# Edits to a minibinder against a bacterial DUF1579 domain-containing protein

Target, a bacterial DUF1579 domain-containing protein: MTKSKFETSLESGVHHQLQALTGTWKGITKTWFEPNILADESEMSGTIRAILGGSFLLHEYEGSIDGKPFKGVAIYGFDIPNSKAEAFWIDSFHMGTGMMLSNGTPTDNGFNVLGQYSVPEYPAPWNWRTVAELADENTLIITAYNISPEGQEDKATETVYKRIS

Starting binder: EESLLEKVKDRLKDLLSAVEKEEDSDGDDDVIKDIKELAKALFFFFFFFFFFFFDDDDEDIKAEIKELANEIINR

Predicted starting complex, target first:
């Protein structure tokens, strides 16, 4: 008769809050390589749906940069035992053949997660922050930040999604 | 007009010129440090996100970008 922690989370907790991100989305992605210098602004389309009984969200999307198409897949969740928001990310442009696992905190209208990457020539890791914010029922903003090993944080991408359904 | 790879290359050329000019004028170490950090960010963003996106036809410009960035970073 006692509900599981997962059942409670689906009804009124973090898993319930994440369900608000589901939908069919279309919008614009802006990309910066430097502060205040816009490198690209292109259309993006995606869907976010619940999978595995609401344990996770699956975000599938497509866009372009410099006129060249790309696709991506992300999985969002909340690890109840460790109280951590989690995101897994693959993307044919941004990640190439790599995979990124990020973790952090849920928020009232989304999440804020931190992952890492490095390049072979310079092994000190850089950090990559992803922030999702449902600004209103029909507006989802997903922003990513590039963070140097020294702690300099600069906005790298911003997707402003509008709900289609 | 100008491709994204060409824009990145031209920006790094500008940063290299800026750092050389600052060094020649007995310049501010903080300004030189800022230019080097911009070049690192451009290179890491380019290398991480763009290296596999652009195919073999762009190898010459990718090599130029890497060489320009390394020249600035290693000053």
């Amino acid at each position: 008769m006692t509900k599981s922690k997962f059942e409670t989370s689906l009804e009124s907790g973090v898993h319930h809050q994440l369900q608000a991100l589901t939908g069919t989305w279309k919008g614009i992605t802006k990309t910066w390589f430097e502060p205040n210098i816009l490198a690209d602004e292109s259309e993006m389309s995606g869907t976010i749906r619940a999978i595995l009984g609401g344990s996770f969200l699956l975000h599938e999307y497509e866009g372009s940069i410099d006129g060249k198409p790309f696709k991506g897949v992300a999985i969002y969740g909340f690890d109840i035992p460790n109280s951590k928001a989690e995101a897994f990310w693959i993307d044919s442009f941004h990640m190439g053949t790599g995979m990124m696992l990020s973790n952090g905190t849920p928020t009232d209208n989304g999440f804020n997660v931190l992952g890492q990457y490095s390049v072979p020539e310079y092994p000190a890791p850089w950090n990559w922050r992803t922030v999702a914010e449902l600004a209103d029922e029909n507006t989802l903003i997903i922003t990513a930040y590039n963070i140097s090993p020294e702690g300099q944080e600069d906005k790298a991408t911003e997707t402003v999604y509008k709900r289609i359904s | 007009e100008e491709s994204l790879l060409e824009k990145v290359k031209d920006r790094l050329k500008d940063l290299l010129s800026a750092v050389e000019k600052e060094e020649d004028s007995d310049g501010d170490d903080d300004v030189i440090k800022d230019i080097k950090e911009l070049a690192k960010a451009l290179f890491f963003f380019f290398f991480f996100f763009f290296f596999f996106f652009f195919d073999d036809d762009d190898e010459d410009i990718k090599a130029e970008i890497k060489e320009l960035a390394n020249e600035i970073i290693n000053r």

All structures and changes in binding described here were predicted by computation, not measured.

## E37N + F48I

E37N + F48I was predicted to be tolerated, leaving the starting design as the baseline. Binder N37 replaced a like-charge pairing with target E150 by a hydrogen bond and touched target W126. Binder I48 kept target V119 but lost M95 and Y117, so gains and losses may have cancelled.

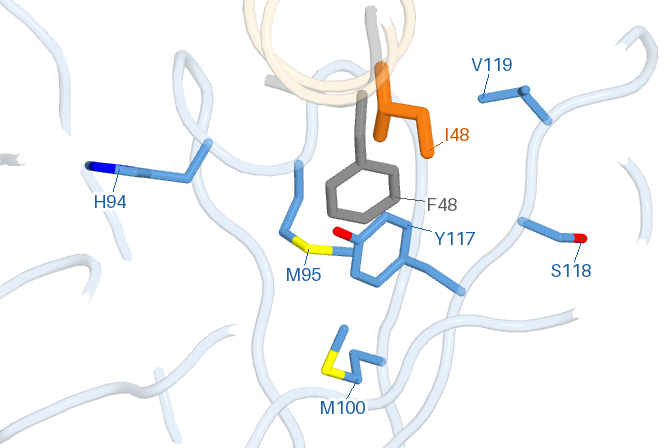
F48I near target M95, Y117 and V119, with the old side chain gray, the new one orange and target residues blue. In every panel, a dashed line is a polar contact in that particular model; the text counts only contacts that most of the models share.

## R11K + F48Y

R11K + F48Y was predicted to be damaging. In the baseline, binder R11 in helix 1 formed a salt bridge with target E34, while binder F48 in helix 2 lay against target M95, Y117 and V119. The variant could not be placed reliably, so no contacts explained the result.

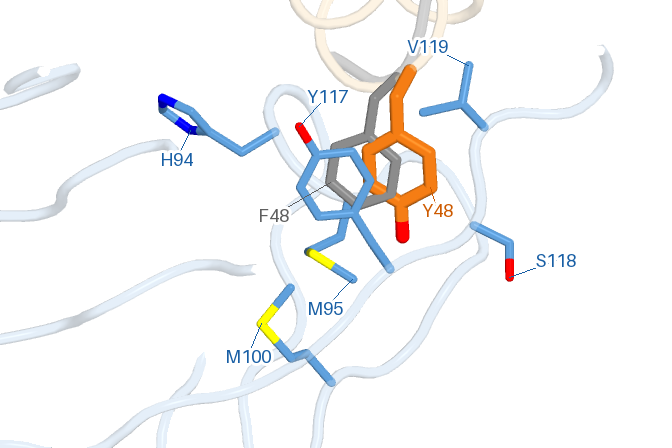
F48Y near target M95, Y117 and V119.

## F44I + F45N

The helix 2 edits F44I + F45N were predicted to be advantageous and entered the baseline. Binder I44 kept target W126 and exchanged V119 and Y122 for Y117. Binder N45 gave up broad aromatic packing but stayed against target F33 and hydrogen-bonded to its backbone. Smaller side chains may have fitted better, though neither edit was tested alone.

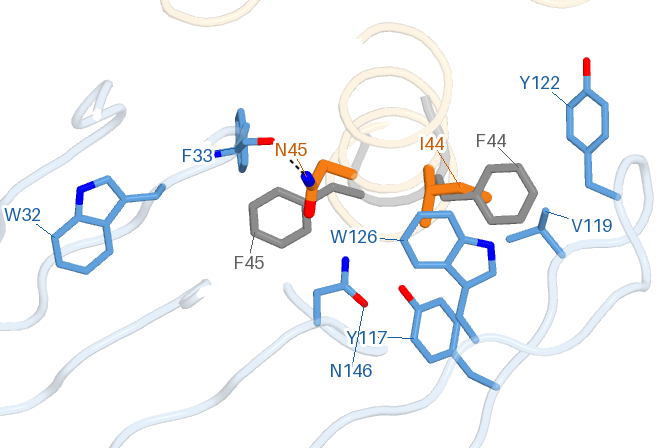
F44I + F45N near target F33, Y117 and W126.

## L42I + F47L

Predicted binding was essentially unchanged by L42I + F47L, and the baseline stood. Binder I42 kept target E34 but lost F33, and binder L47 kept target V119 but lost P120. New packing between binder L38 and target E34 may have compensated.

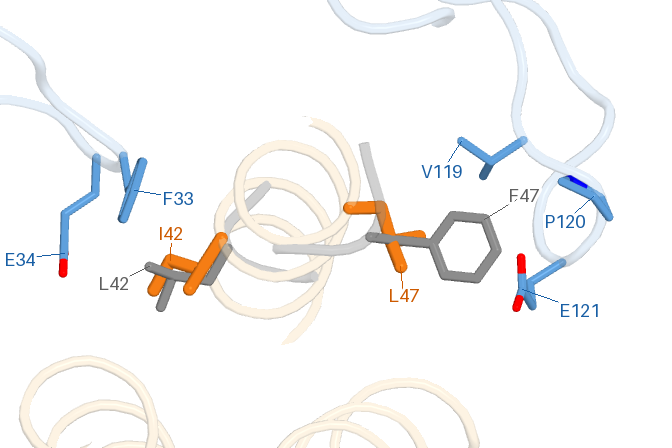
L42I + F47L near target F33, E34, V119 and P120.

## L42I + I44H

L42I + I44H was predicted to be tolerated and was not adopted. Binder I42 again lost target F33. Binder H44 traded target Y117 for Y122 and added a hydrogen bond to W126, suggesting that a polar ring could serve among these aromatics.

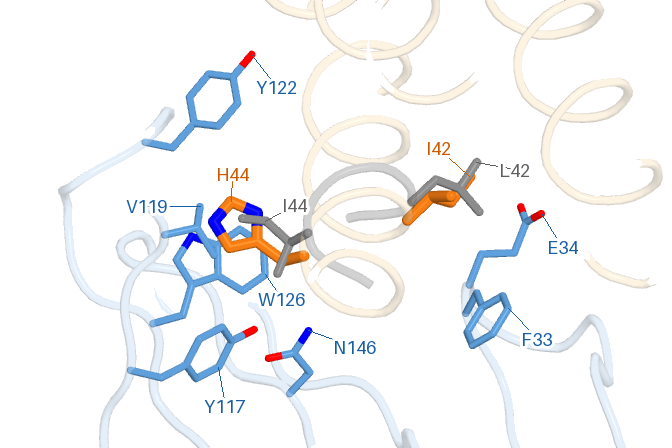
L42I + I44H near target F33, E34, Y122 and W126.

## S3A + I44S

The prediction for S3A + I44S was damaging. Binder position 3 only grazed target D66 with either side chain. Binder S44 kept target W126 but lost Y117 with nothing in exchange, so serine was probably too small for the site.

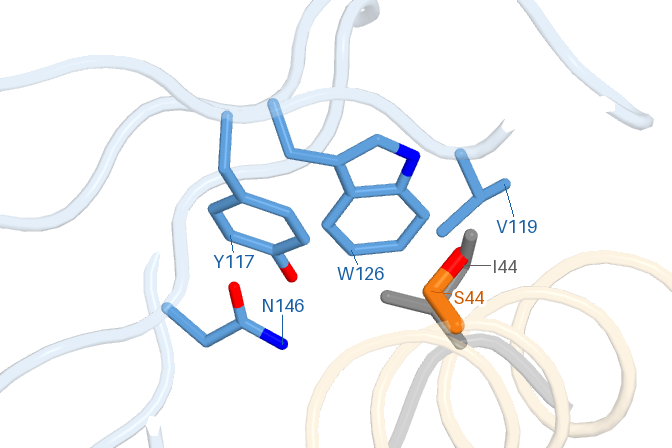
I44S near target Y117 and W126.

## S3A + L4Q

S3A + L4Q was predicted to be damaging. Binder Q4 hydrogen-bonded to the target A39 backbone but lost leucine's packing against target F33 and I65 and its backbone hydrogen bond to D66. Binder V8 also left target F33, and binder A3 had no stable partner. A polar amide probably suited this hydrophobic patch poorly.

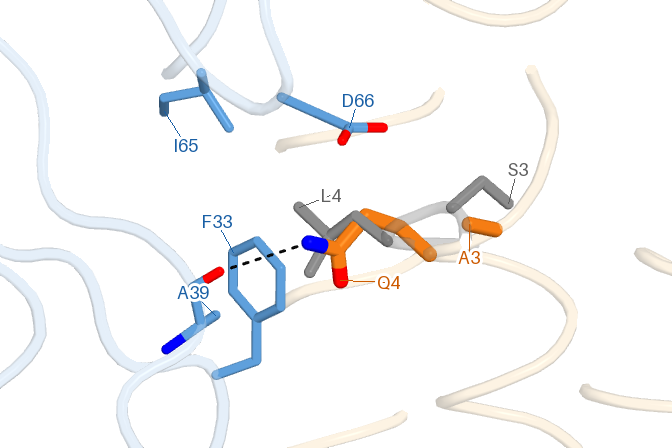
S3A + L4Q near target F33, A39, I65 and D66.

## K40I + N45L

K40I + N45L was computed to be neutral and was not retained. Binder I40 kept target W126 but lost the salt bridge to E150. Binder L45 exchanged its hydrogen bond to target F33 for added packing against W128 and N146. Nonpolar contact may have offset the lost polar bonds.

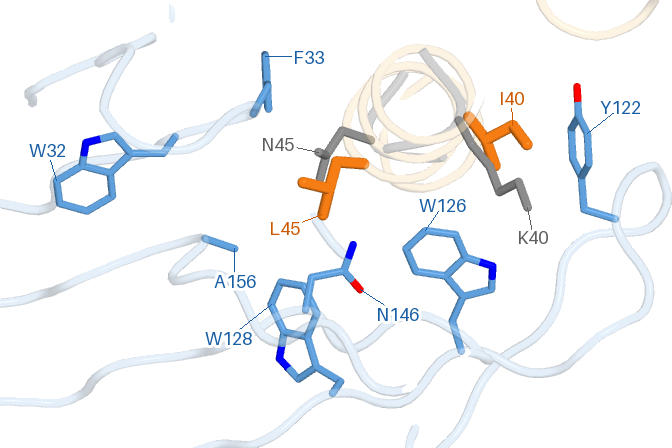
K40I + N45L near target F33, W126, W128 and N146.

## E37H + F47L

E37H + F47L was predicted to be advantageous and became the baseline. Binder E37 had lacked a stable partner, whereas H37 hydrogen-bonded to target strand residues Q152 and D154. Binder L47 kept target V119 and exchanged P120 for E121. Because F47L had appeared in a neutral variant, histidine was the likelier contributor, although it was not isolated.

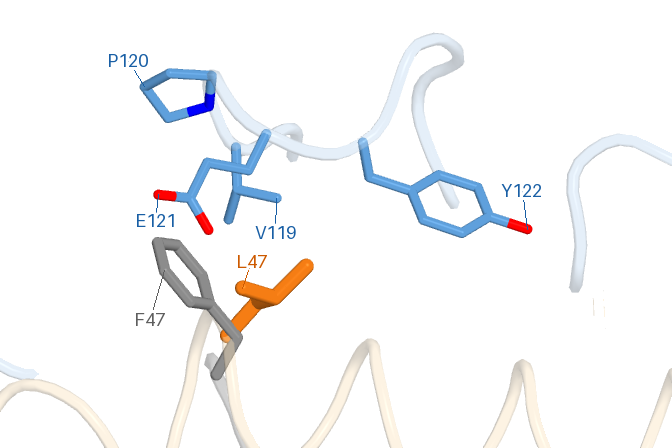
F47L near target V119, P120 and E121.

## L4I + L42I

Modelling found L4I + L42I damaging. Binder I4 preserved leucine's contacts and added target I65, while binder I42 lost target F33. Binder K40 also lost target W126 and its salt bridge to E150. Since L42I had been tolerated in earlier pairs, this indirect loss may have mattered.

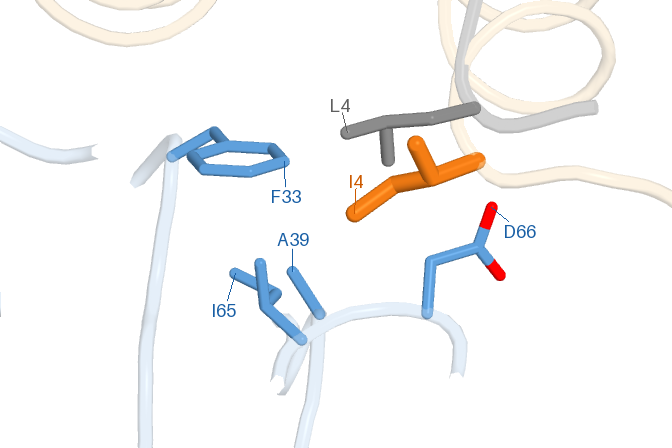
L4I near target F33, I65 and D66.

## R11K + K66E

R11K + K66E was predicted to be severely damaging. Binder K11 preserved the salt bridge to target E34 and also touched I37. In helix 3, binder E66 lost lysine's salt bridge to target E121. Reversing the charge near this acidic loop residue was the more plausible cause.

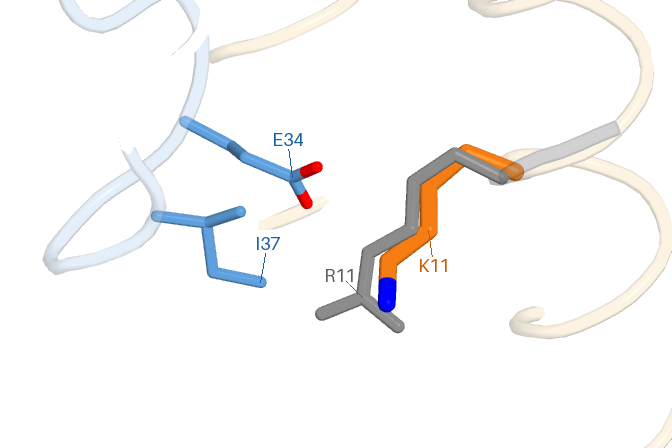
R11K near target E34 and I37.

## I44T + F53Y

The variant I44T + F53Y was computed to be highly damaging. Binder T44 lost target Y117 and Y122, both contacted by isoleucine in this baseline. Binder Y53 added packing against target F70 and hydrogen bonds to the P69 and F70 backbones. Lost hydrophobic contact, or the cost of burying a hydroxyl, may have outweighed those gains.

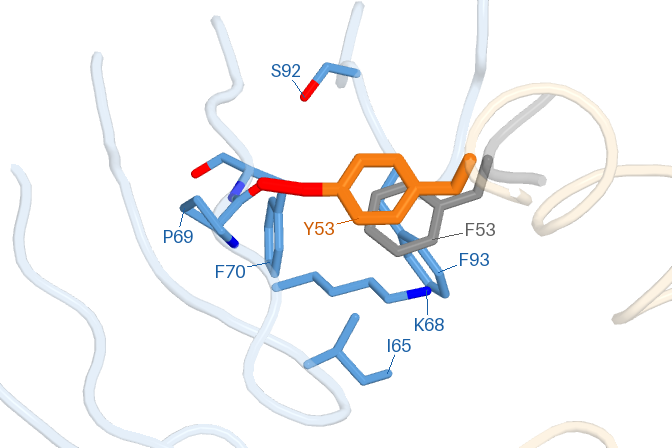
F53Y near target K68, P69, F70 and F93.

## L42F + F53L

L42F + F53L was predicted to be damaging. Binder F42 retained target F33 and E34, whereas binder L53 kept target F93 but lost K68. Binder L38 also left target P35. Leucine may have been too short to replace the ring against the lysine's hydrocarbon stem.

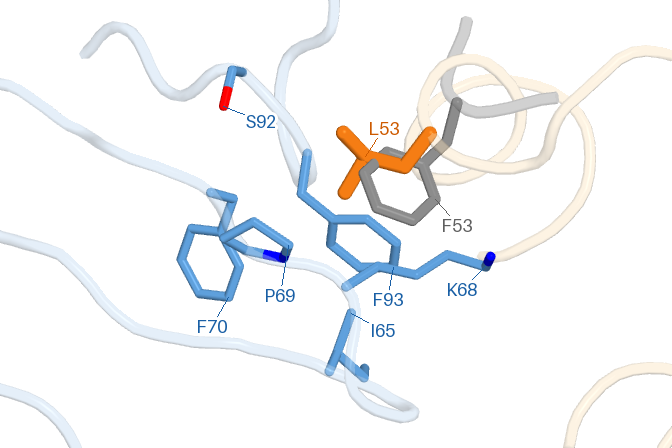
F53L near target K68 and F93.

## H37L + F53Q

A strongly damaging effect was predicted for H37L + F53Q. Binder L37 could not form histidine's hydrogen bonds to target Q152 and D154, and binder Q53 lost target K68. The salt bridge from binder K40 to target E150 also disappeared. Helix 2 was probably loosened at two distant points.

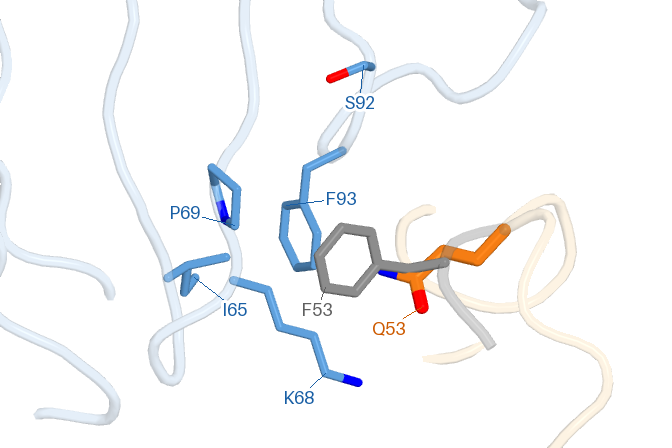
F53Q near target K68 and F93.

## I44F + L47N

I44F + L47N was predicted to be damaging. Binder F44 retained isoleucine's partners and added target V119, but binder N47 disengaged from target V119 and E121. Losing leucine's packing on this loop may have been responsible, although the restored ring could also have fitted poorly.

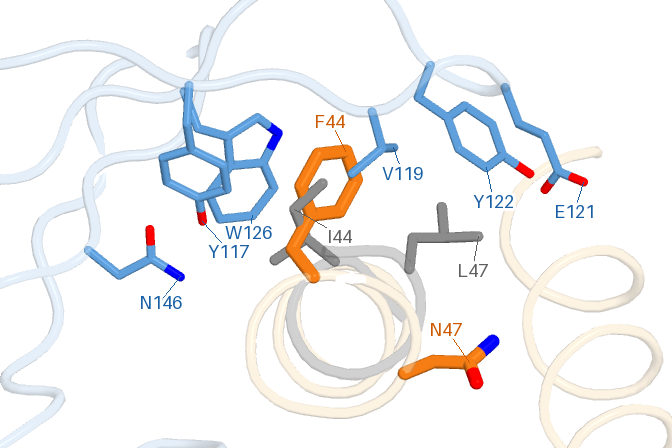
I44F + L47N near target Y117, V119, E121 and W126.

## R11S + L47K

R11S + L47K came out as severely damaging in the prediction. Binder S11 lost the salt bridge to target E34, and binder K47 exchanged packing against target V119 and E121 for a salt bridge to E121. That new pair apparently could not repay the losses, which included the bridge from binder K40 to target E150.

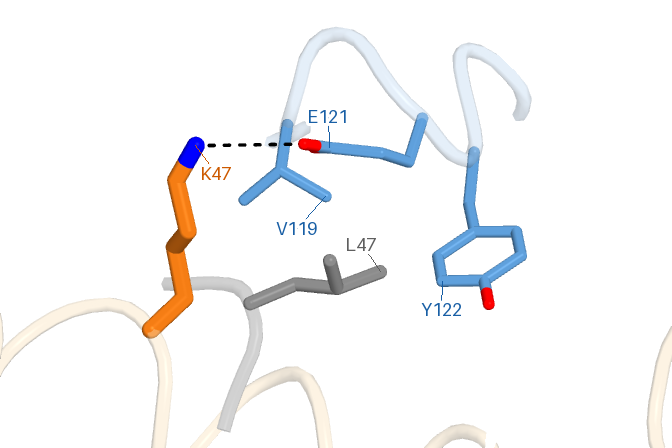
L47K near target V119, E121 and Y122.

## F48T + F51D

F48T + F51D was predicted to be advantageous and was carried forward. Binder T48 kept target Y117 but lost M95 and V119, and binder position 51 had no persistent contact before or after. The contacts did not explain the gain; a less hydrophobic surface on this phenylalanine-rich helix may have helped.

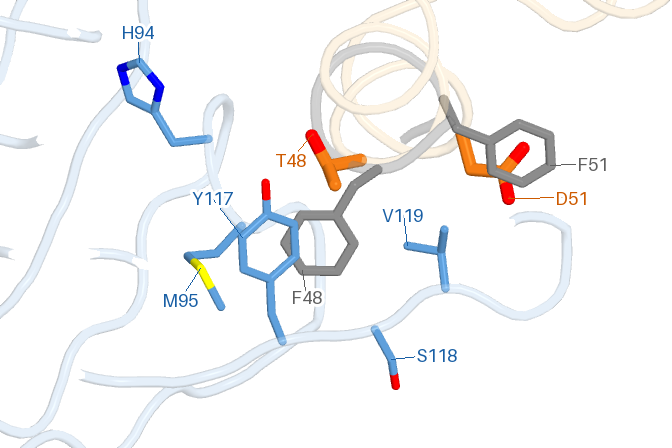
F48T + F51D near target M95, Y117 and V119.

## K7R + F43Y

K7R + F43Y was predicted to be tolerated and did not replace the baseline. Where binder K7 had only brushed target D66, R7 formed a salt bridge with it and a hydrogen bond to the target A39 backbone. Binder Y43 lay against target Y122 as phenylalanine had. The added bonds brought no evident benefit.

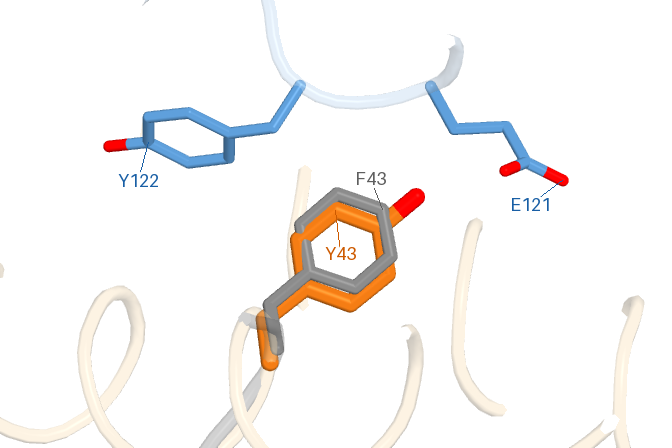
F43Y near target E121 and Y122.

## Final design and predicted preferences

The best design carried E37H + F44I + F45N + F47L + F48T + F51D and was predicted to bind far better than the start.

Final binder: EESLLEKVKDRLKDLLSAVEKEEDSDGDDDVIKDIKHLAKALFINFLTFFDFFFDDDDEDIKAEIKELANEIINR

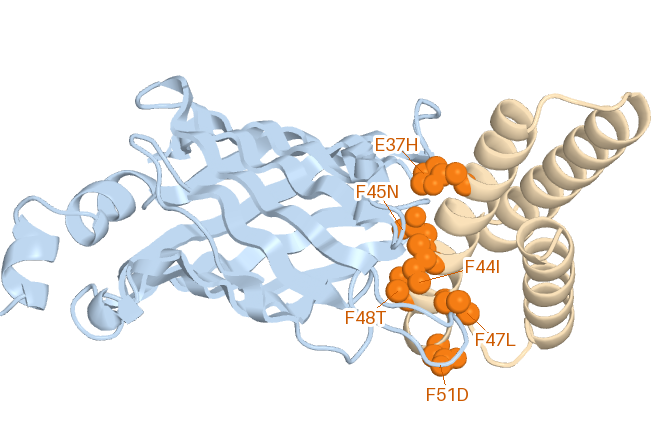
The final complex, with the target pale blue, the binder pale orange and side chains that differ from the start as orange spheres.

The predictions favored a helix 2 with fewer phenylalanines and well-placed polar groups, although paired edits left individual contributions uncertain. Its hydrophobic packing came from binder I44 among target Y117, Y122 and W126, binder L47 against target V119, and binder F49 and F53 around target F93. Binder H37 supplied hydrogen bonds to target Q152 and D154, and binder N45 to the target F33 backbone. Binder positions 48 and 51 were favored together as threonine and aspartate. In helix 1, binder L4 covered target F33, and the positive charges of binder R11, K40 and K66 met target E34, E150 and E121, respectively.

On the binder, the predictions disfavored variants with serine or threonine at 44, polar or charged residues at 47, leucine at 37, replacements for L4 or F53, or loss of positive charge at 11 or 66. They favored preserving these packing sites and charge pairs over simply adding contacts.